# Interface edits in a nanobody designed against arsenate reductase

The target is a bacterial glutaredoxin-dependent arsenate reductase. Its site is mostly helical, with a hydrophobic patch bordered by charged side chains and loops. The binder is a 116-residue nanobody.

Target sequence: MEKMTVYQKPSCSTCRQVLTILREAKAKFETIDYTATPMSATTLRRLIKKLGVSPRDLLRTNEERYKKLELDKKDESDEELIKLMVVYPELIQRPIIEQGDRAILGRPPENVKTLL

Starting binder sequence: QLQLVESGGGLVQAGGSMRLSCAASGSISNYVMGWHRQAPGKQRELVAAILGDVTLYDDSVKGRFTISRDNTKNTVYLQMNSLKVEDTAVYYCARISPFSKDEDYWGQGTQVTVSS

A model of the two together, with the target as the first chain:
């Protein structure tokens, strides 16, 4: 019964695939485009806790920013990585689906079915 | 067009302090603001960035430099303490757009020269 919140980038194909699954299942959800509405550090910490991952696990390693910052070679703390993801939101792996006390990463898109 | 004007640069002895200012012709409240620097023969590199209450620093300046802002004056500051000869560079203020909704805007730069 709790509404899902989908943190996503509209141009991302994986994000669109997750939304298709949710619509076909007639799930109640809303979307947040975090490229238009900046994600706060508080929100990101909440999502990471619910996901049960480290901040480093949430990084998109194929991004030009990841490579330019040489993040594969640096031992940045969890808080530094969170700050980097706030300032450079392209680094945040997507989509993230939050429902109540749970969150999952929609990668592959079929993971969202665990919330249905 | 947004204009960014840096001031406060100059010549300073190693170990000294200096405060740079960046006056914006428009609102900076919801944008990533940053200081970059370019030393002779080097690429322009990020020194510090701020979005809301989140600050980010290059490792070479942590503990010595502080970025801050005054949204009512549309001004960003860089307090530089314990300056080293290696900090010699042209310092640029920027409004950074990690996604393409808004253009990046750059100031014209202010020279900081640290002498031994």
């Amino acid at each position: 019964m709790e509404k899902m919140t989908v943190y996503q980038k509209p141009s991302c194909s994986t994000c669109r695939q997750v939304l298709t699954i949710l619509r076909e299942a007639k799930a109640k959800f809303e979307t947040i485009d975090y490229t238009a509405t900046p994600m706060s550090a508080t929100t990101l910490r909440r999502l990471i806790k619910k996901l049960g991952v480290s901040p480093r696990d949430l990084l998109r390693t194929n991004e030009e920013r990841y490579k330019k910052l040489e993040l594969d070679k640096k031992d940045e703390s969890d808080e530094e990585l969170i700050k980097l993801m706030v300032v450079y939101p392209e680094l945040i792996q997507r989509p993230i689906i939050e429902q109540g006390d749970r969150a999952i990463l929609g990668r592959p898109p079929e993971n969202v079915k665990t919330l249905l | 067009q947004l204009q960014l004007v840096e001031s406060g640069g100059g010549l300073v002895q190693a170990g000294g302090s200096m405060r740079l200012s960046c006056a914006a012709s428009g609102s900076i409240s919801n944008y990533v603001m940053g200081w970059h620097r370019q030393a002779p023969g080097k690429q322009r590199e990020l020194v510090a960035a701020i979005l809301g209450d989140v600050t980010l620093y290059d490792d070479s300046v942590k503990g010595r430099f502080t970025i801050s802002r005054d949204n009512t004056k549309n001004t960003v500051y860089l307090q530089m303490n314990s300056l080293k000869v290696e900090d010699t560079a042209v310092y640029y203020c920027a409004r950074i757009s990690p996604f393409s909704k808004d253009e990046d805007y750059w100031g014209q730069g202010t020279q900081v020269t640290v002498s031994s």

Numbering is sequential along each chain and follows no antibody scheme. The target patch comprises L84, V86, V87, Y88 and P89, with R65, K68 and E90 among the charged residues around it. At the start, binder V32, V54, L56 and P98 cover the patch, while binder F99 reaches target K9, T35, P89 and E90.

All structures and effects on binding described here are computed, not measured. Each variant is made from, and compared with, the working design, meaning the best design so far.

## S29I and K101S

Neither binder S29 in CDR1 nor K101 in CDR3 touches the target consistently. When S29I and K101S are tried, predicted binding drops. The variant cannot be placed reliably on the target, so contacts do not explain the loss, and the starting design is kept.

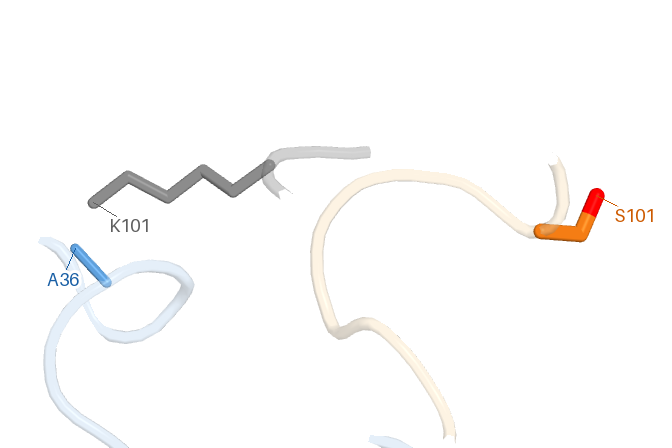
K101S near target A36, with the variant laid onto the earlier design's pose, the old side chain gray, the new one orange and the target residue blue. In every panel, a dashed line is a polar contact in that particular model; the text goes by what most predictions agree on, which may be fewer bonds.

## L51N and K101G

Binder L51 in CDR2 only grazes target P38 and V86, and binder K101 has no regular partner. The L51N, K101G variant loses predicted affinity and is set aside. No dependable complex emerges. A less hydrophobic CDR2 or a more flexible CDR3 could be responsible.

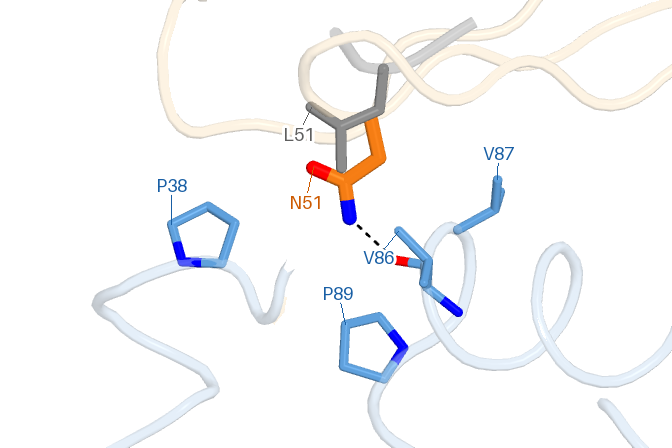
L51N beside target P38, V86, V87 and P89.

## V32A and L51K

Binder V32 in CDR1 rests against target V87, while binder L51 skims target P38 and V86. Predicted affinity for V32A with L51K is greatly improved, and this becomes the working design.

The smaller A32 still meets target V87. K51 lies along target V86 and V87 and hydrogen-bonds to the V86 backbone, a role suited to lysine's long hydrocarbon stem and polar tip. CDR3 also adjusts: binder I96 meets target Y88, and binder S97 and S100 form backbone hydrogen bonds with target R65 and E90, respectively, although binder F99 leaves target P89 and E90. The pair probably seats the binder better on the patch, but neither edit can be credited alone.

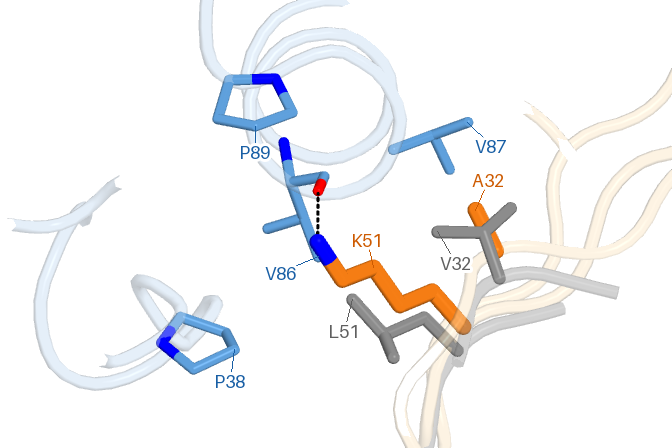
L51K and V32A with target P38, V86, V87 and P89.

## A32I and K51N

Binder A32 and K51 both touch target V87, and the lysine also bonds to the backbone of target V86. For A32I with K51N, modelled binding deteriorates sharply relative to the working design, which is retained. The variant finds no convincing placement. Isoleucine may crowd target V87, while asparagine offers less hydrocarbon surface than lysine.

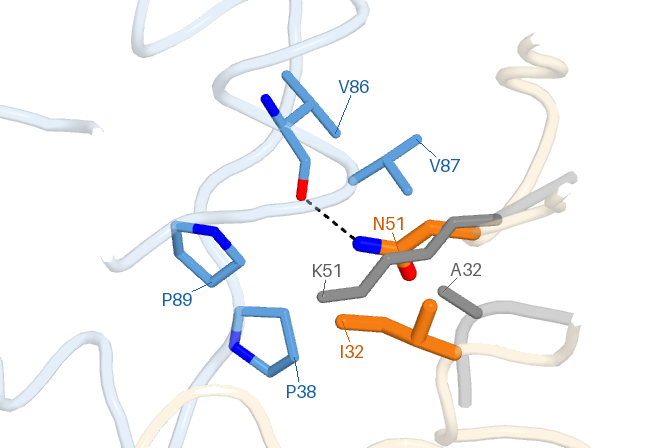
K51N and A32I with target P38, V86, V87 and P89.

## A32V and P98V

Binder A32 contacts target V87, and binder P98 in CDR3 sits against target P89. With A32V and P98V in place, the target is predicted to be engaged far worse than by the working design, and neither edit is kept. The bound arrangement is uncertain. Extra bulk at binder position 32 is a possible cause, though it is not tested alone.

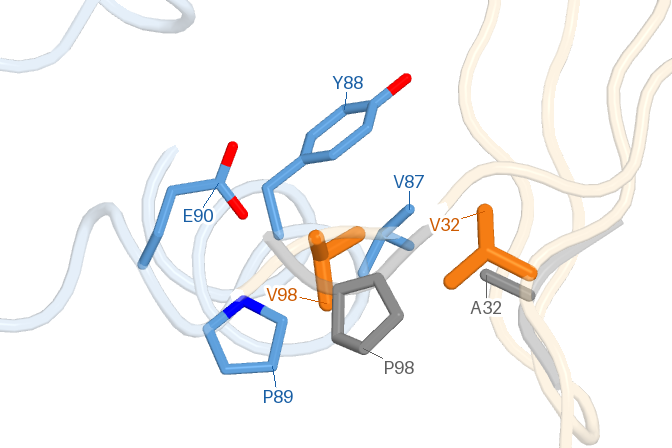
P98V and A32V with target V87, Y88, P89 and E90.

## P98V and D104T

Binder P98 touches target P89, and binder D104, later in CDR3, brushes target R65. When P98V and D104T are tried, predicted binding rises, and both enter the working design.

V98 spans target Y88, P89 and E90, while T104 makes no lasting contact. Binder F99 gains target Y34, P89 and E90, although binder S100 loses its hydrogen bond. Broader CDR3 packing may explain the gain, and either edit could promote it. Since valine is tolerated here, A32V looks the likelier cause of the preceding loss.

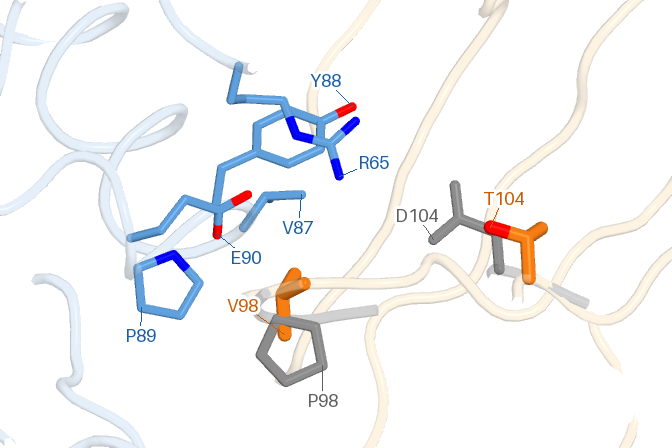
P98V and D104T with target R65, Y88, P89 and E90.

## V98P and K101D

Binder V98 covers target Y88, P89 and E90, whereas binder K101 remains unengaged. The V98P, K101D variant loses much predicted affinity and is discarded.

D101 forms salt bridges with target R65 and K68, but P98 reaches only target P89. Binder S97 loses its bond to target R65, and binder F99 leaves target Y34 and P89. The new charge pairs may draw the loop away from a better arrangement.

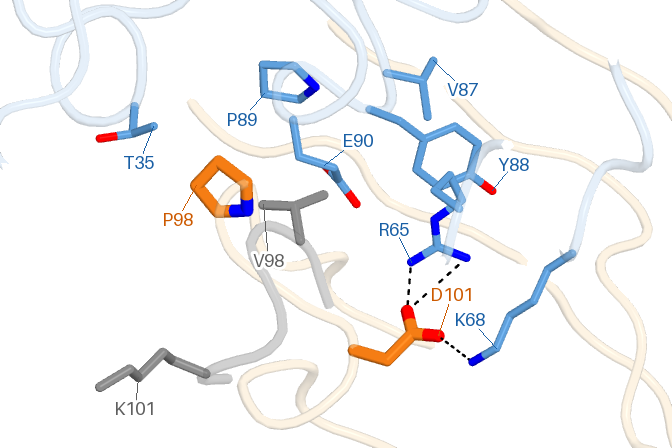
V98P and K101D with target R65, K68, Y88, P89 and E90.

## S97E and V98P

Binder S97 makes a backbone hydrogen bond with target R65, and binder V98 touches target Y88, P89 and E90. Predicted affinity for S97E with V98P is improved, and both edits are carried forward.

E97 keeps the backbone bond, and P98 again contacts only target P89. Binder I96 gains target V87, and binder K101 forms a backbone hydrogen bond with target K68, although binder D59 approaches the like-charged target E76. Glutamate plausibly suits the positive surroundings of target R65. The result also suggests that proline alone does not account for the preceding loss.

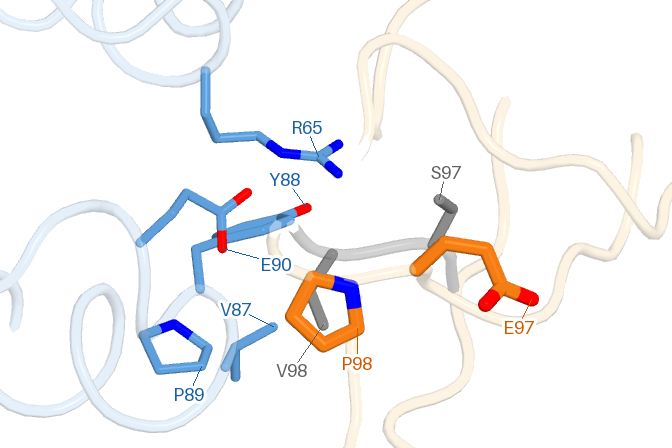
V98P and S97E with target R65, Y88, P89 and E90.

## P98L and S100Y

Binder P98 rests on target P89, and binder S100 lightly touches target R65. For P98L with S100Y, computed binding deteriorates greatly, so the working design stands.

L98 meets target Y88 and E90 instead of P89, and Y100 finds no stable partner. Binder I96 loses target V87, and binder E97 loses its bond to target R65. The larger side chains may displace the loop.

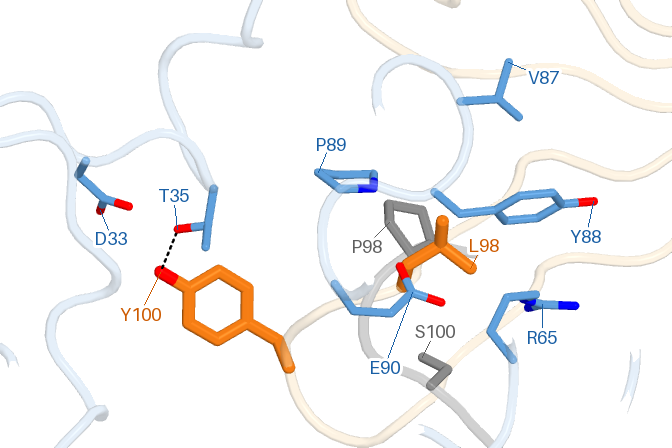
P98L and S100Y with target T35, R65, Y88, P89 and E90.

## I96F and K101D

Binder I96 lies against target V87 and Y88, and binder K101 has a backbone hydrogen bond with target K68. With I96F and K101D in place, predicted engagement is far worse, and both are dropped.

F96 keeps the same hydrophobic partners. D101 makes a backbone bond with target R65, while binder E97 loses its own. Both variants containing K101D fare badly, hinting that another acid disturbs this already acidic loop, though neither isolates the edit.

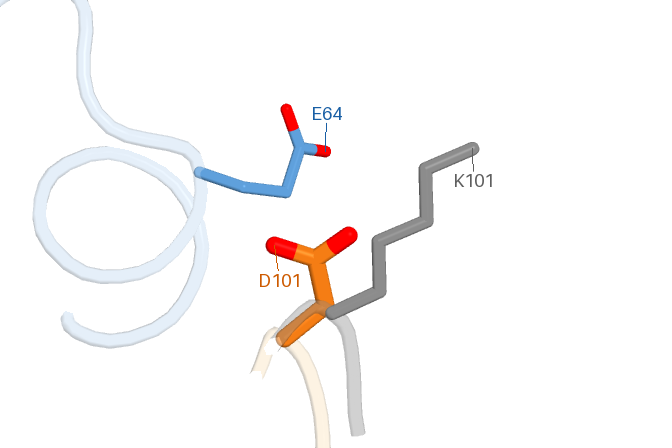
K101D near target E64.

## K51F and L56I

In CDR2, binder K51 lies along target V86 and V87, and binder L56 touches target K83, L84 and V87. When K51F and L56I are tried, predicted binding holds about steady, and the working design is unchanged.

F51 contacts target P38 and V86, and I56 keeps the leucine's partners. A positive charge at binder position 51 thus appears dispensable if another side chain supplies enough packing.

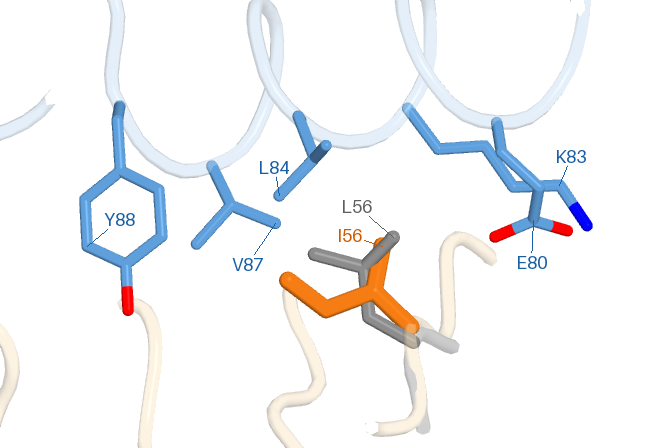
L56I with target E80, K83, L84, V87 and Y88.

## A49D and E103L

Binder A49 in CDR2 just reaches target V87, and binder E103 in CDR3 forms a salt bridge with target R65. The A49D, E103L variant suffers a large loss of predicted affinity and is not kept.

No reliable complex is obtained. Aspartate would put a charge beside the hydrophobic patch, and leucine cannot form the salt bridge, so either could be costly.

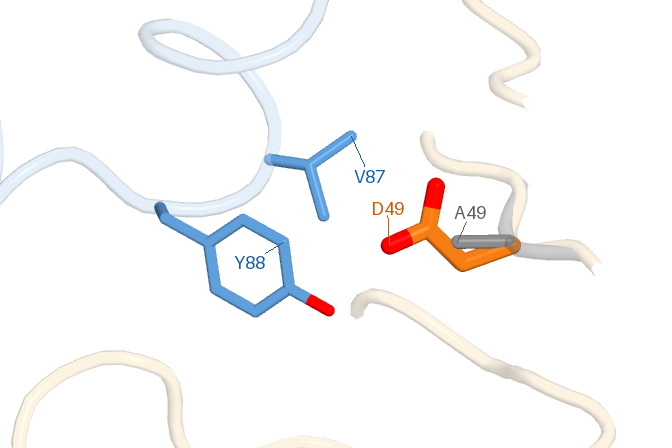
A49D near target V87 and Y88, with the variant laid onto the earlier design's pose.

## K51N and T104D

Binder K51 contacts target V86 and V87, while binder T104 has no consistent partner. Predicted affinity for K51N with T104D is compromised, and the working design stays.

N51 touches both valines and hydrogen-bonds to the backbone of target V86, and D104 forms a salt bridge with target R65. However, binder I96 loses target V87, and binder F99 and K101 lose their backbone bonds with target E90 and K68. These CDR3 losses seem to outweigh the added polar contacts.

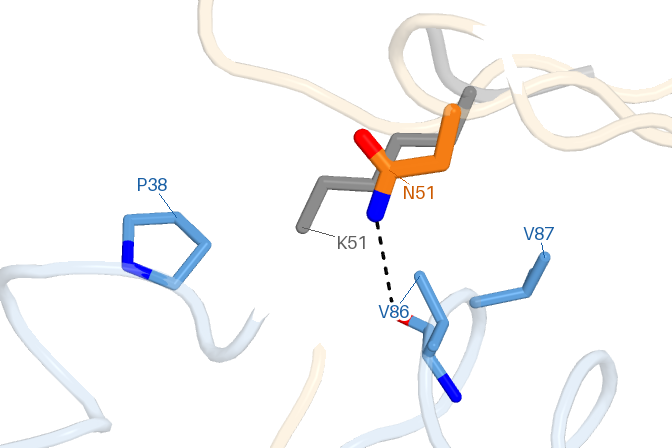
K51N with target P38, V86 and V87.

## Y31A and E97F

Binder Y31 in CDR1 makes no persistent contact, and binder E97 has its backbone bond with target R65. For Y31A with E97F, modelled binding deteriorates sharply, and the pair is rejected.

A31 is likewise unengaged, F97 only grazes target R65, and binder D102 loses a salt bridge with target K68. Removing the glutamate may weaken the charge match, and removing the tyrosine could deprive the loops of internal support.

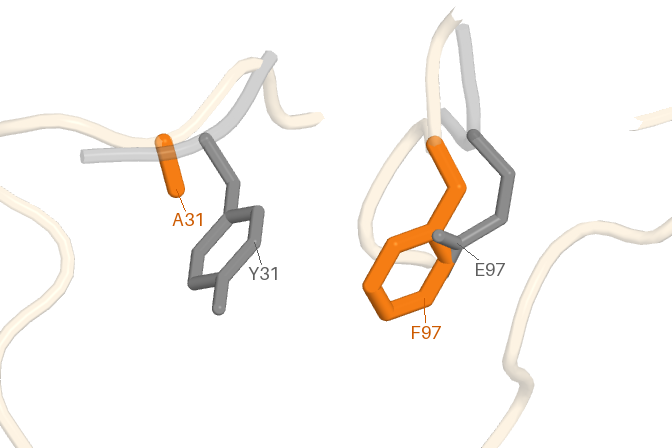
E97F and Y31A, with no target residue close enough to be drawn.

## K51N and E97S

Binder K51 rests on target V86 and V87, and binder E97 bonds with target R65. With K51N and E97S in place, the target is predicted to be engaged far worse than by the working design, which is retained.

N51 hydrogen-bonds to the backbone of target V86 but lacks the lysine's packing, and S97 merely brushes target R65 and E90. Binder I96 and F99 lose target V87 and P89, respectively. Both CDR2 and CDR3 probably loosen.

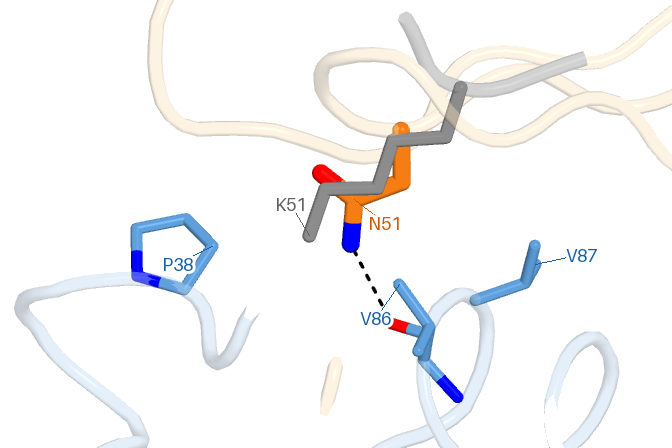
K51N beside target P38, V86 and V87.

## F99M and S100R

Binder F99 nestles among target K9, Y34, T35, P89 and E90, with a backbone hydrogen bond to the last, while binder S100 skims target R65. When F99M and S100R are tried, predicted binding drops steeply, and neither is adopted.

M99 preserves all these contacts. R100 gains a backbone bond with target R65 as binder E97 loses one, so the contacts hardly explain so large a drop. Methionine may fill the space less well than a ring, or arginine may be unfavorable near target R65.

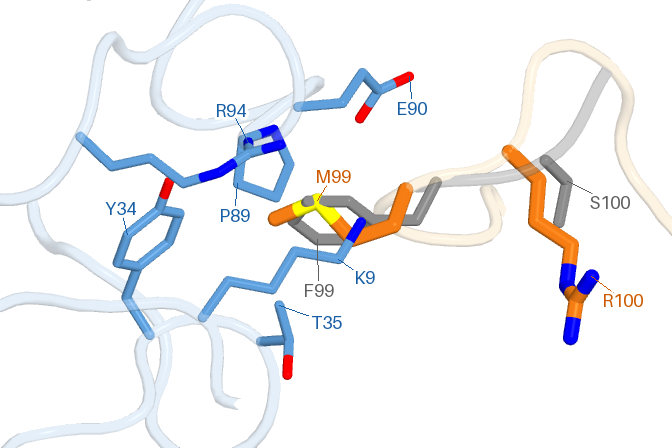
F99M and S100R with target K9, Y34, T35, P89, E90 and R94.

## K51L and E97S

These edits restore starting residues where binder K51 touches target V86 and V87 and binder E97 bonds with target R65. The K51L, E97S variant loses a great deal of predicted affinity and is set aside.

L51 meets target P38 and V86 but not V87, and S97 holds no regular contact. Binder I96 loses target V87, and binder F99 loses target Y34. Since replacing K51 is tolerated in the phenylalanine variant, loss of the glutamate is a plausible contributor.

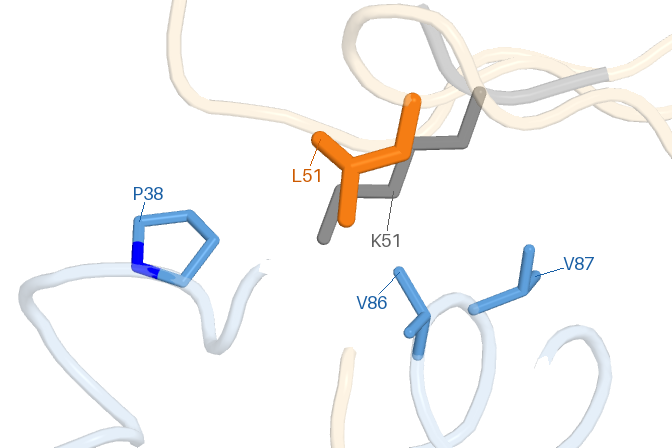
K51L with target P38, V86 and V87.

## E97Y and F99Y

Binder E97 bonds with target R65, and binder F99 contacts target K9, Y34, T35, P89 and E90. Predicted affinity for E97Y with F99Y is severely compromised, leaving the working design in place.

Y97 has no stable partner, and Y99 retains only target T35. Binder I96 and K101 lose their contacts with target V87 and K68, respectively. The added hydroxyl may not fit where phenylalanine sits, or losing the glutamate may shift the whole loop.

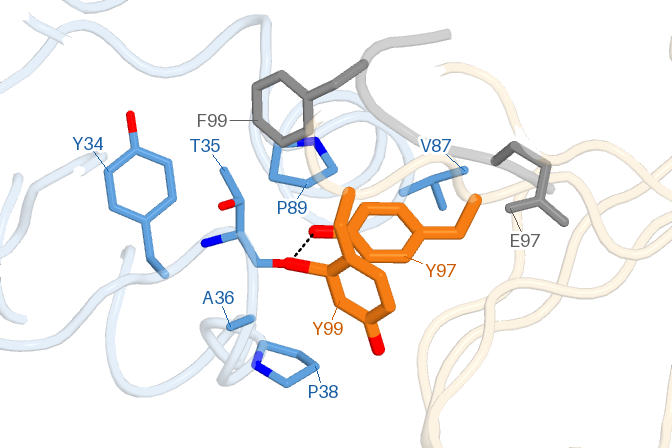
F99Y and E97Y with target Y34, T35, P38, V87 and P89, with the old binder laid onto the new pose.

## V32A, L51K, S97E and D104T together

The best design overall comes from the S97E, V98P variant and differs from the start by V32A, L51K, S97E and D104T. It is predicted to bind far better than the starting design, and its interface is modelled with confidence.

Final binder sequence: QLQLVESGGGLVQAGGSMRLSCAASGSISNYAMGWHRQAPGKQRELVAAIKGDVTLYDDSVKGRFTISRDNTKNTVYLQMNSLKVEDTAVYYCARIEPFSKDETYWGQGTQVTVSS

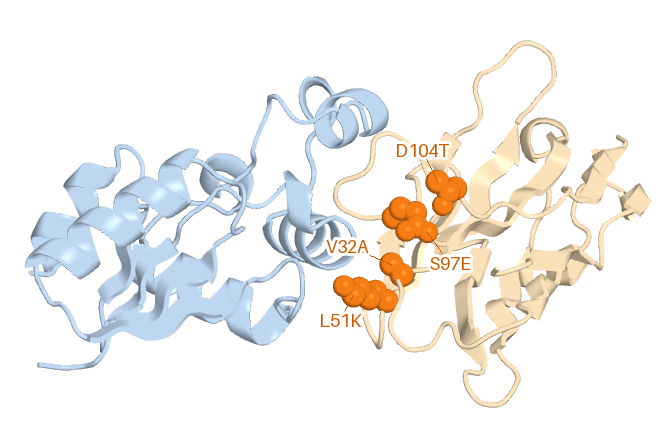
The whole final complex, with the target pale blue, the binder pale orange and the side chains that differ from the start as orange spheres.

## What this target wants from a binder

The predictions favor nonpolar coverage of the target surface from K83 to P89, supplied by binder L46, V54, L56, I96 and P98. They favor a small residue at binder position 32 and a side chain with ample packing surface at 51, either lysine or, alongside L56I, phenylalanine. Proline or valine can serve at 98, depending on the rest of the loop. Phenylalanine is preferred at 99, where it bridges target K9, Y34 and T35 to P89 and E90.

Facing target R65 and K68, the predictions favor acids in particular places: binder E97, which makes a backbone hydrogen bond, and binder D102 and E103, which make salt bridges. Lysine at binder position 101 and threonine at 104 complete the preferred loop.

Because all edits come in pairs, individual liabilities are inferred. In the binder, the predictions disfavor bulk at 32 or 100, asparagine at 51, aspartate at 49 or 101, and replacement of E97, F99 or E103. They also argue against adding a salt bridge at the expense of CDR3's packing and backbone hydrogen bonds.